Researcher: The target is a putative redox protein from Methanosarcinaceae: MRGQTCPVPLVECRKALRKASPGDEVVVIGTHPASKKEIPMACESLGLDVLAVEEKGDEWKIRIRR

The starting antibody Fv, numbered sequentially along each chain, is: VH: QVQLVQSGAEVKKPGSSVKVSCKASGGSISNHGISWVRQAPGQGLEWMGWINAEFDITNYAQKFQGRVIITADESSNTAYMELNSLKSEDTAVYYCAKREYTFVYDSDGPNYRQSTIWGQGTMVTVSS VL: DIVLTQTPLSLPVSLGDQASISCRSSQSLVNSYYGNQFHWYLQKPGQSPKLLIYKVSNRASGVPDRFSGSGSGTDFTLKISRVEAEDLGVYFCSQITNGRRMTFGAGTKLELK

Predicted complex (target, then binder):
């Protein structure tokens, strides 16, 4: 999930997670600071593991185990 | 809000199986997953397992691995827990529980408020 | 799996007393992405458990401010500033690993002397 500049990345992240197979890694990339916090919190509520949160500049990456 | 209604009490013989249902209303059975927890008479709470049907994920407590099957049917909005090879030690009240989360924004940005909804419990008695 | 050890197992009180219940985990519960998934439940006689405190110190909806939770790492405490009759019952600490695996302490029975 890359390049979203609006507060929609969580919806797209959840769609990608539904399409992935169990055990896959899904990498979400974005720039919006609120989504960086929202995605790990949503993963906890769903019982999905956040493997990493990385930052470089104003871009972030979140790696999630499906 | 969300409510969980469980199937009625059951009396079982040793060696048989039981399947307890947990029907949700006012919300979806699948979004945040469903835990199953039991309580033997006069004893504490014992987690058995958890399912998230949306992502097809189950986790079982080690003690019950191989004896418990937890499933969900999204079309009927119902979760199930089946316990096989019953023993007298399995006599307990069996609960389903669903965690609920509400996003809020506070001074630190996005956060959660949590709640936990429990079913009314299902007494399963295992006796000869 | 994470083991939670509650003390005491029985806590006799008079109404109006301050009460304190401890729970120790076998491993640190700090999670850098989700926060500390440590919770307290109250089970009154004949009822299902009810969430009292979530994430160490946050009161669930409708829980009076005489209840407070604290702690970090492996050591957690529930305090009741002035015990009322409606507070009697069994208190369980609980933790959740990765949003899905739960364990419970053995319980603390808060009862009248």
């Amino acid at each position: 999930m890359r390049g979203q500049t609006c507060p929609v990345p969580l919806v797209e992240c959840r769609k990608a997670l539904r399409k992935a197979s169990p055990g896959d890694e899904v990498v979400v990339i974005g720039t919006h600071p609120a989504s960086k916090k929202e995605i790990p919190m949503a993963c906890e509520s769903l019982g999905l593991d956040v493997l990493a949160v990385e930052e470089k500049g104003d871009e972030w990456k979140i790696r999630i185990r499906r | 809000q969300v409510q969980l209604v469980q199937s009625g009490a059951e009396v079982k013989k040793p060696g048989s199986s039981v399947k307890v249902s947990c029907k949700a209303s006012g919300g979806s059975i699948s979004n945040h997953g469903i835990s199953w927890v039991r309580q033997a008479p006069g004893q504490g709470l014992e987690w058995m397992g958890w399912i998230n049907a949306e992502f097809d994920i189950t986790n079982y407590a080690q003690k019950f691995q191989g004896r418990v099957i937890i499933t969900a049917d999204e079309s009927s909005n119902t979760a199930y827990m089946e316990l096989n090879s019953l023993k007298s030690e399995d006599t307990a009240v069996y609960y389903c529980a669903k965690r609920e989360y509400t996003f809020v924004y506070d001074s630190d940005g996005p956060n959660y408020r949590q709640s936990t909804i429990w079913g009314q419990g299902t007494m399963v008695t295992v006796s000869s | 799996d994470i083991v939670l050890t509650q003390t005491p197992l029985s806590l006799p009180v008079s109404l109006g007393d301050q009460a304190s219940i401890s729970c120790r985990s076998s491993q640190s519960l700090v999670n850098s992405y989700y926060g500390n998934q440590f919770h307290w439940y109250l089970q009154k006689p004949g009822q299902s458990p009810k969430l009292l405190i979530y994430k160490v110190s946050n009161r669930a909806s409708g829980v009076p401010d005489r209840f407070s939770g604290s702690g970090s790492g492996t050591d957690f405490t529930l305090k009741i500033s002035r015990v009322e009759a409606e507070d009697l019952g069994v208190y369980f600490c609980s933790q959740i690993t990765n949003g899905r695996r739960m364990t419970f302490g053995a319980g603390t029975k808060l009862e009248l002397k």

How does it sit?

Modeller: Every structure and binding outcome here is computed, not measured. The Fv covers the target's helix around M41, E44 and S45 and the following loop, G47 to V50. Heavy-chain CDR-H2 also reaches target R14 and R18, while the light chain extends to the neighbouring strand.

Researcher: Heavy-chain G109 has no steady target contact. Is it true that G109→V would leave predicted binding unaffected?

Modeller: Yes, essentially. Valine meets target K37, while target E44 trades a salt bridge with heavy-chain R99 for a hydrogen bond with light-chain Q37. These may cancel out. The start remains the working design.

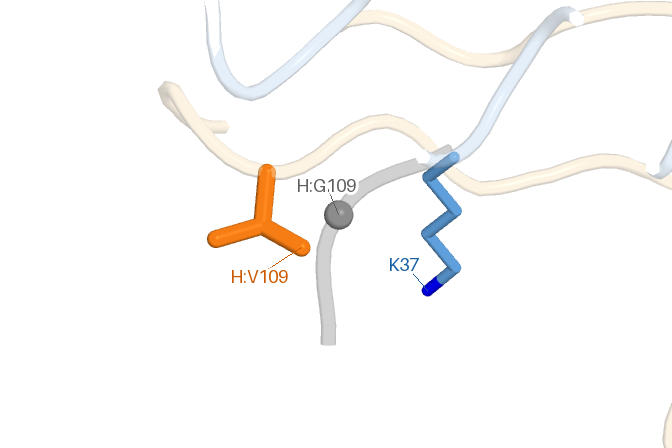
Heavy-chain G109→V beside target K37, with the old residue gray, the new orange and the target blue. Each close-up shows one of several predicted models, with close polar atoms joined by dashes; the description keeps to bonds found in a majority of the models.

Researcher: Take heavy-chain Y112→F plus light-chain Y34→F + G99→E + R100→L. Y112 touches target M41, Y34 hydrogen-bonds to the L48 and V50 backbone, G99 grazes E44, and R100 holds G47 and D49. Is predicted binding tightened or loosened?

Modeller: Loosened, with no reliable placement. Removing a positive charge and adding a negative one near target E44 and D49 may be responsible, though no edit is isolated.

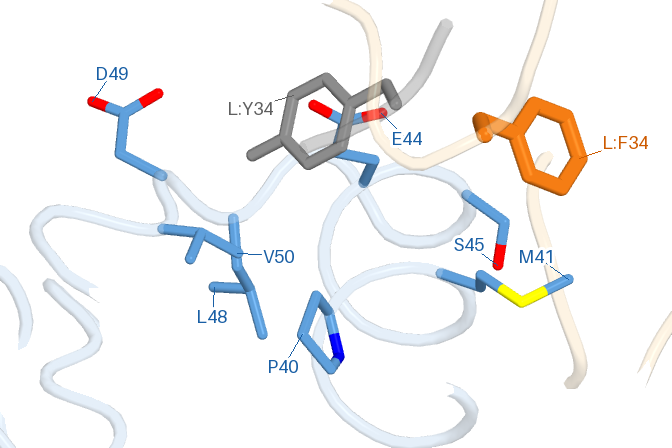
Light-chain Y34→F near target P40, E44, L48 and V50.

Researcher: Heavy-chain Y101 hydrogen-bonds to target E44 and touches S45. Does heavy-chain Y101→R + light-chain R100→Y lose predicted affinity?

Modeller: Yes, a great deal, and the binding mode becomes uncertain. Tyrosine cannot replace R100's salt bridge to target D49, and arginine may fit poorly against the helix.

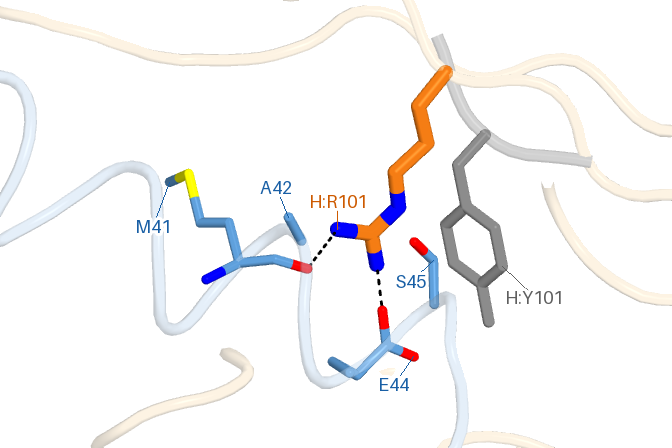
Heavy-chain Y101→R near target M41, A42, E44 and S45.

Researcher: Heavy-chain W50 rests on target L46 and G47, and F55 among L17, R18, L46, L48 and R66. Would W50→R + F55→V tighten or loosen the modelled grip?

Modeller: Loosen it sharply, leaving no dependable arrangement. Both rings cover a leucine-rich patch that a charged arginine and a small valine probably cannot fill.

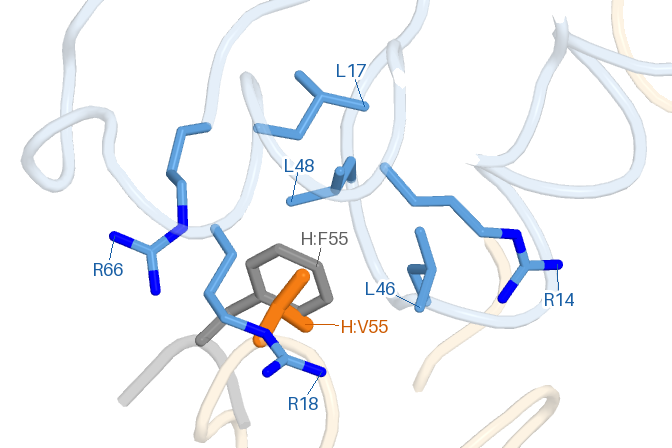
Heavy-chain F55→V near target L17, R18, L46, L48 and R66.

Researcher: At that patch and the adjoining loop, would heavy-chain F55→Q + light-chain Y34→H leave predicted binding unaffected?

Modeller: No, it drops steeply, without a trustworthy placement. Polar glutamine likely suits the leucines poorly, and histidine lacks tyrosine's reach.

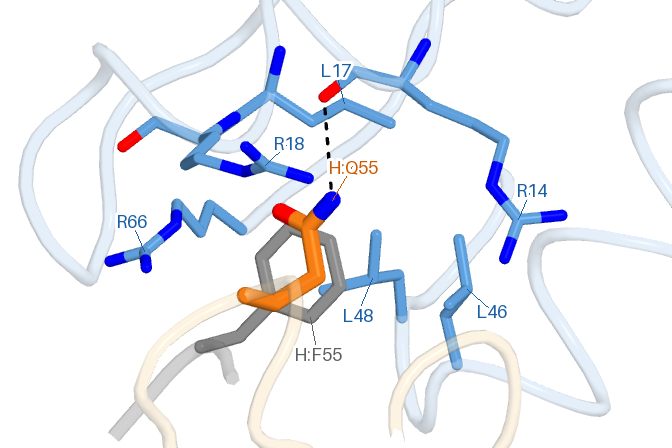
Heavy-chain F55→Q near target L17, R18, L46, L48 and R66.

Researcher: Heavy-chain P110 only brushes target A34 and K37. With P110→V, is modelled binding tightened or loosened?

Modeller: Seemingly neither. Valine packs against both and heavy-chain Y105 reaches target E38, but light-chain Y34 loses its backbone hydrogen bonds, perhaps offsetting the gains. The working design stays.

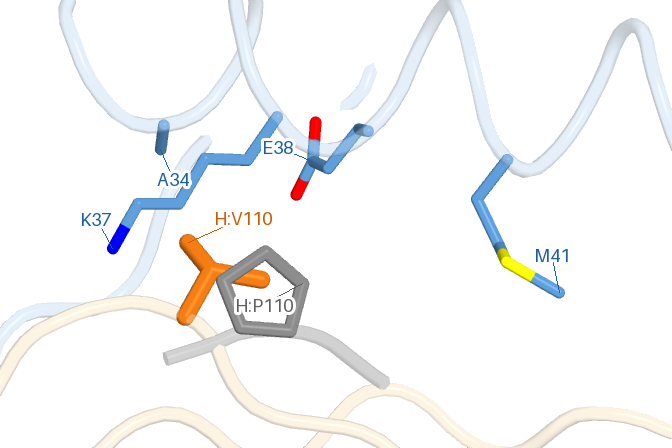
Heavy-chain P110→V near target A34, K37, E38 and M41.

Researcher: Heavy-chain I57 skims target G47 and L48, and R113 has no steady contact. Does I57→L + R113→K lose predicted affinity?

Modeller: No, it gains, and becomes the working design. Leucine only skims L48 and lysine stays off the target, so their contacts don't explain it.

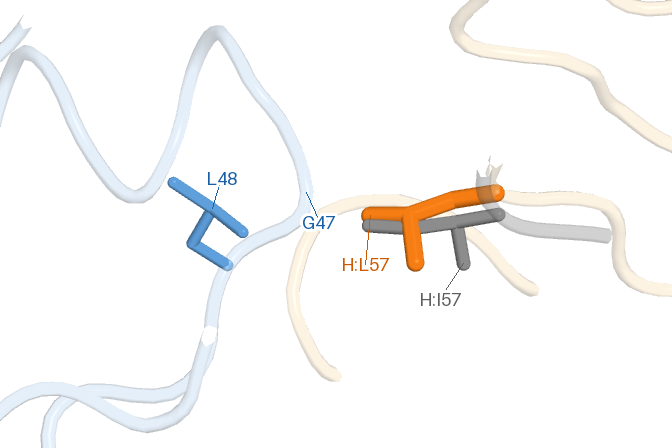
Heavy-chain I57→L near target G47 and L48.

Researcher: Heavy-chain Y101 now rests on target S45, and light-chain G99 grazes E44 and G47. Would heavy-chain Y101→W + light-chain G99→F tighten or loosen the predicted grip?

Modeller: Loosen it. Tryptophan keeps S45 and phenylalanine meets E44, but heavy-chain H32 loses target S45, heavy-chain P110 its hydrogen bond to K37, and light-chain Y33 its contact with L51. The added bulk may push neighbours away.

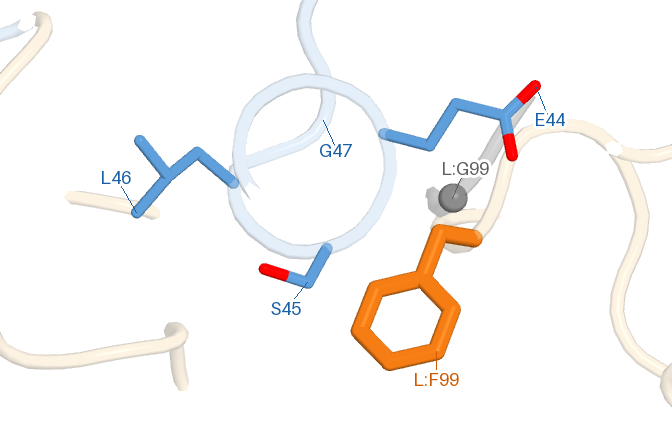
Light-chain G99→F near target E44, S45, L46 and G47.

Researcher: Heavy-chain P110 now lies against target A34, K37 and E38, while Y112 touches M41 and hydrogen-bonds to E44. Is it true that P110→V + Y112→S would leave predicted binding unaffected?

Modeller: Yes, essentially, so neither is kept. Serine hardly reaches M41, but valine now packs there, possibly compensating.

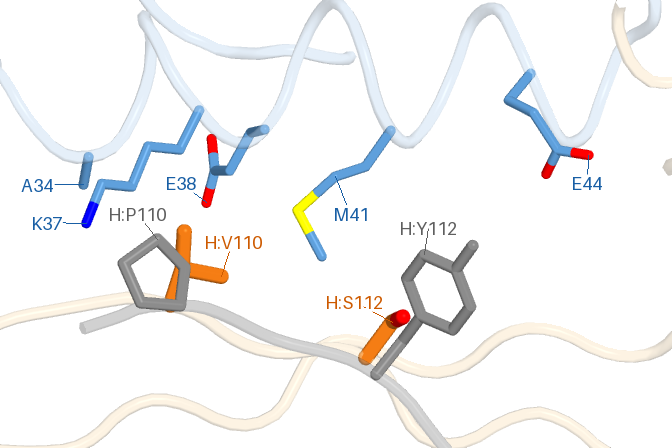
Heavy-chain P110→V + Y112→S near target A34, K37, E38, M41 and E44.

Researcher: Consider heavy-chain N52→D + E54→R + Y101→F plus light-chain Y34→V. N52 hydrogen-bonds to the target's L46 backbone, E54 pairs with R14 and R18, Y101 touches S45, and Y34 holds the loop. Is predicted binding tightened or loosened?

Modeller: Greatly loosened, with no credible placement. Arginine facing two target arginines should repel, and aspartate cannot donate asparagine's hydrogen bond, though the blame can't be divided.

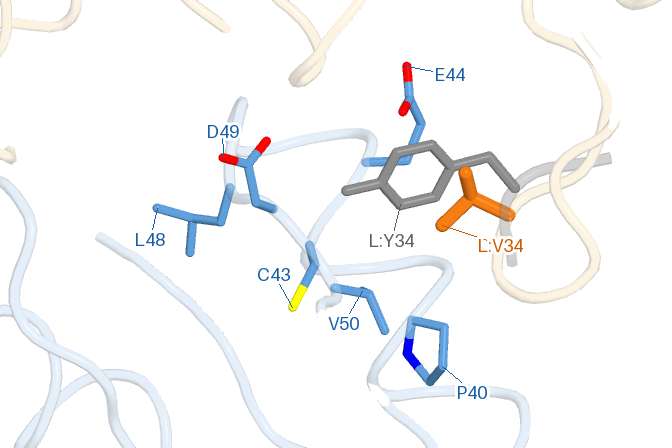
Light-chain Y34→V near target C43, E44, L48 and V50.

Researcher: Heavy-chain P110 lies on the target helix, and light-chain N98 hydrogen-bonds to target D49. Does heavy-chain P110→I + light-chain N98→T lose predicted affinity?

Modeller: Yes. Isoleucine keeps K37 and E38, but threonine lets go of D49. Despite gains elsewhere, light-chain Y34 also loses its backbone bonds. That was tolerated with P110→V, so the D49 loss or isoleucine's bulk may matter more.

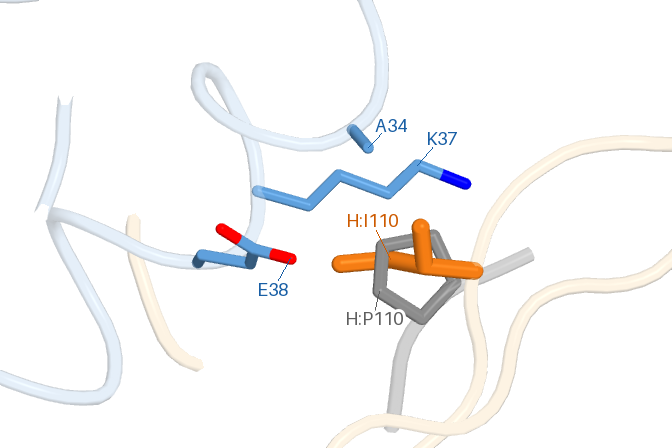
Heavy-chain P110→I near target A34, K37 and E38.

Researcher: Heavy-chain F103 covers target L10 and M41, and N111 grazes M41. Light-chain Y33 lies along target V50 to V53, and R100 holds G47 and D49. Would heavy-chain F103→G + N111→H plus light-chain Y33→L + R100→P tighten or loosen the modelled grip?

Modeller: Loosen it severely, and no convincing complex emerges. Losing two rings and a salt bridge together probably removes too much support.

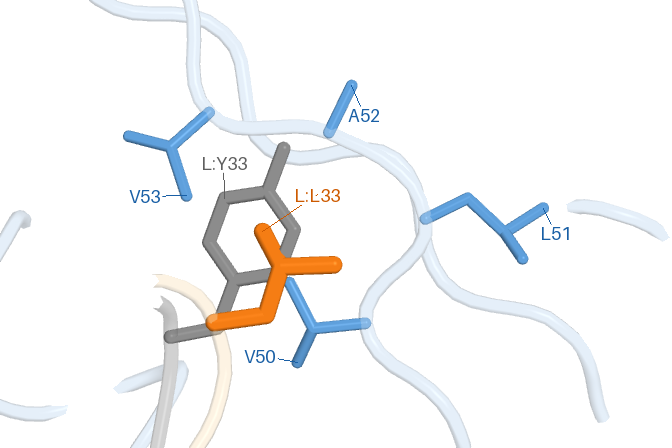
Light-chain Y33→L near target V50, L51, A52 and V53.

Researcher: Would light-chain R100→K alone, at that G47 and D49 site, leave predicted binding unaffected?

Modeller: No, it rises, and this becomes the working design. Lysine keeps the backbone hydrogen bond and salt bridge. That suggests positive charge is what counts, but doesn't explain the gain.

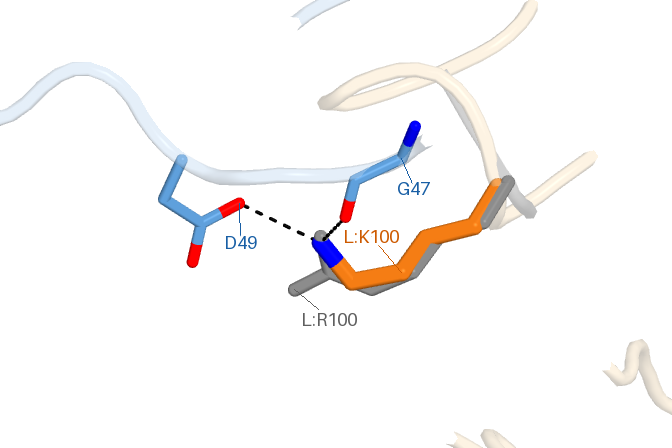
Light-chain R100→K near target G47 and D49.

Researcher: Heavy-chain E54 pairs with the target arginines, F55 fills the leucine patch, Y101 touches S45, and F103 covers M41 and A42. With E54→Y + F55→N + Y101→N + F103→M, is predicted binding tightened or loosened?

Modeller: Loosened a lot. The Fv moves elsewhere: Y54 meets target G23 and R65, N55 bonds to P22, and N101 and M103 bond to the backbone around E25. Presumably too few original anchors remain.

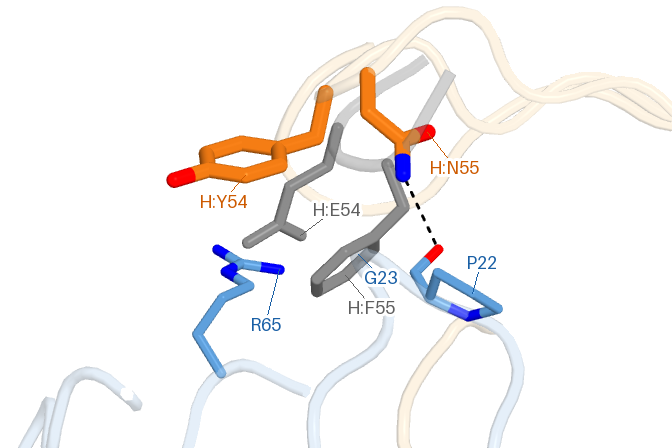
Heavy-chain F55→N + E54→Y near target P22, G23 and R65, with the old binder laid onto the new pose.

Researcher: Heavy-chain Y112 touches target M41 and hydrogen-bonds to E44, while T58, Q114 and T116 have no steady contact. Does T58→I + Y112→Q + Q114→I + T116→V lose predicted affinity?

Modeller: No, it gains, giving a new working design. Glutamine packs on M41 and hydrogen-bonds to its backbone and to S45. Heavy-chain R99 regains target E44, though H32 loses S45. Glutamine's reach and polarity plausibly suit this helix, but the other three could help indirectly.

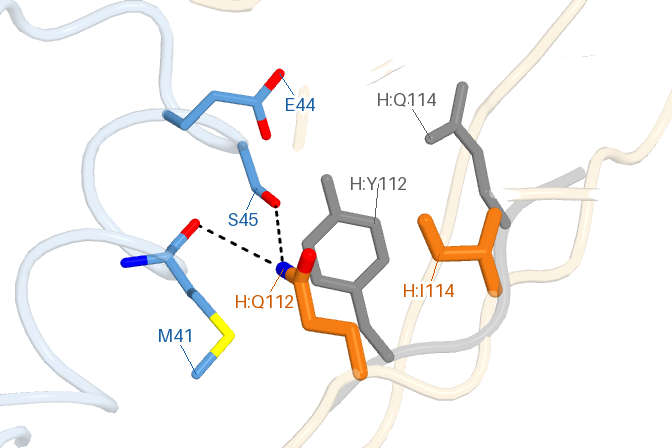
Heavy-chain Y112→Q + Q114→I, with target M41, E44 and S45.

Researcher: Light-chain S32 and N36 have no steady contact, and K100 holds target G47 and D49. Would S32→E + N36→T + K100→R tighten or loosen the predicted grip?

Modeller: Tighten it, so all three are kept. Arginine makes the same bonds, E32 and T36 stay off the target, and target P40 passes from light-chain Y34 to Y33. CDR-L1 may settle differently, but the contacts give no clear cause.

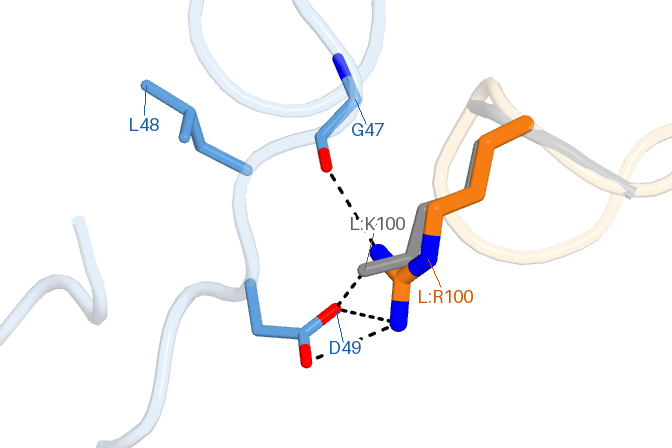
Light-chain K100→R near target G47, L48 and D49.

Researcher: Which design is best overall?

Modeller: This last one, predicted to bind far better than the start. It carries heavy-chain I57→L + T58→I + Y112→Q + R113→K + Q114→I + T116→V and light-chain S32→E + N36→T: VH: QVQLVQSGAEVKKPGSSVKVSCKASGGSISNHGISWVRQAPGQGLEWMGWINAEFDLINYAQKFQGRVIITADESSNTAYMELNSLKSEDTAVYYCAKREYTFVYDSDGPNQKISVIWGQGTMVTVSS VL: DIVLTQTPLSLPVSLGDQASISCRSSQSLVNEYYGTQFHWYLQKPGQSPKLLIYKVSNRASGVPDRFSGSGSGTDFTLKISRVEAEDLGVYFCSQITNGRRMTFGAGTKLELK

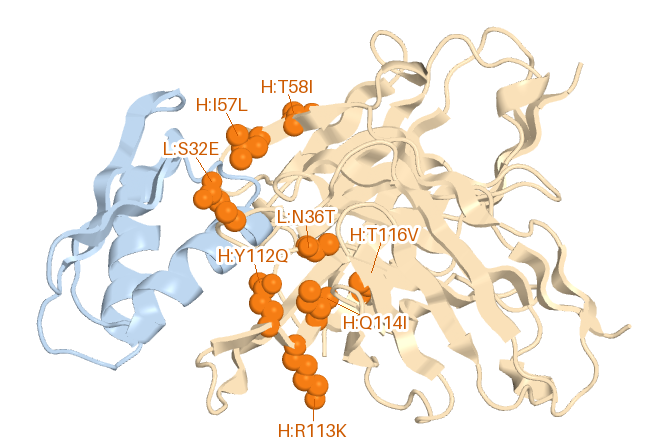
The final complex, with the target pale blue, the binder pale orange and side chains differing from the start as orange spheres.

Researcher: What does this target want from a binder?

Modeller: The predictions favor aromatic rings at heavy-chain W50 and F55 for the target's leucine patch, at heavy-chain Y101 and F103 for its helix, and at light-chain Y33 and Y34 for its strand and helix edge. They favor complementary charges: heavy-chain E54 facing target R14 and R18, heavy-chain R99 facing E44, and arginine or lysine at light-chain 100 facing D49. Heavy-chain N52 and Q112 supply hydrogen bonds to the target backbone.

They disfavor stripping those rings, removing or reversing those charges, and crowding light-chain G99 and heavy-chain Y101. Those lessons come from combined edits, so each position's share remains uncertain.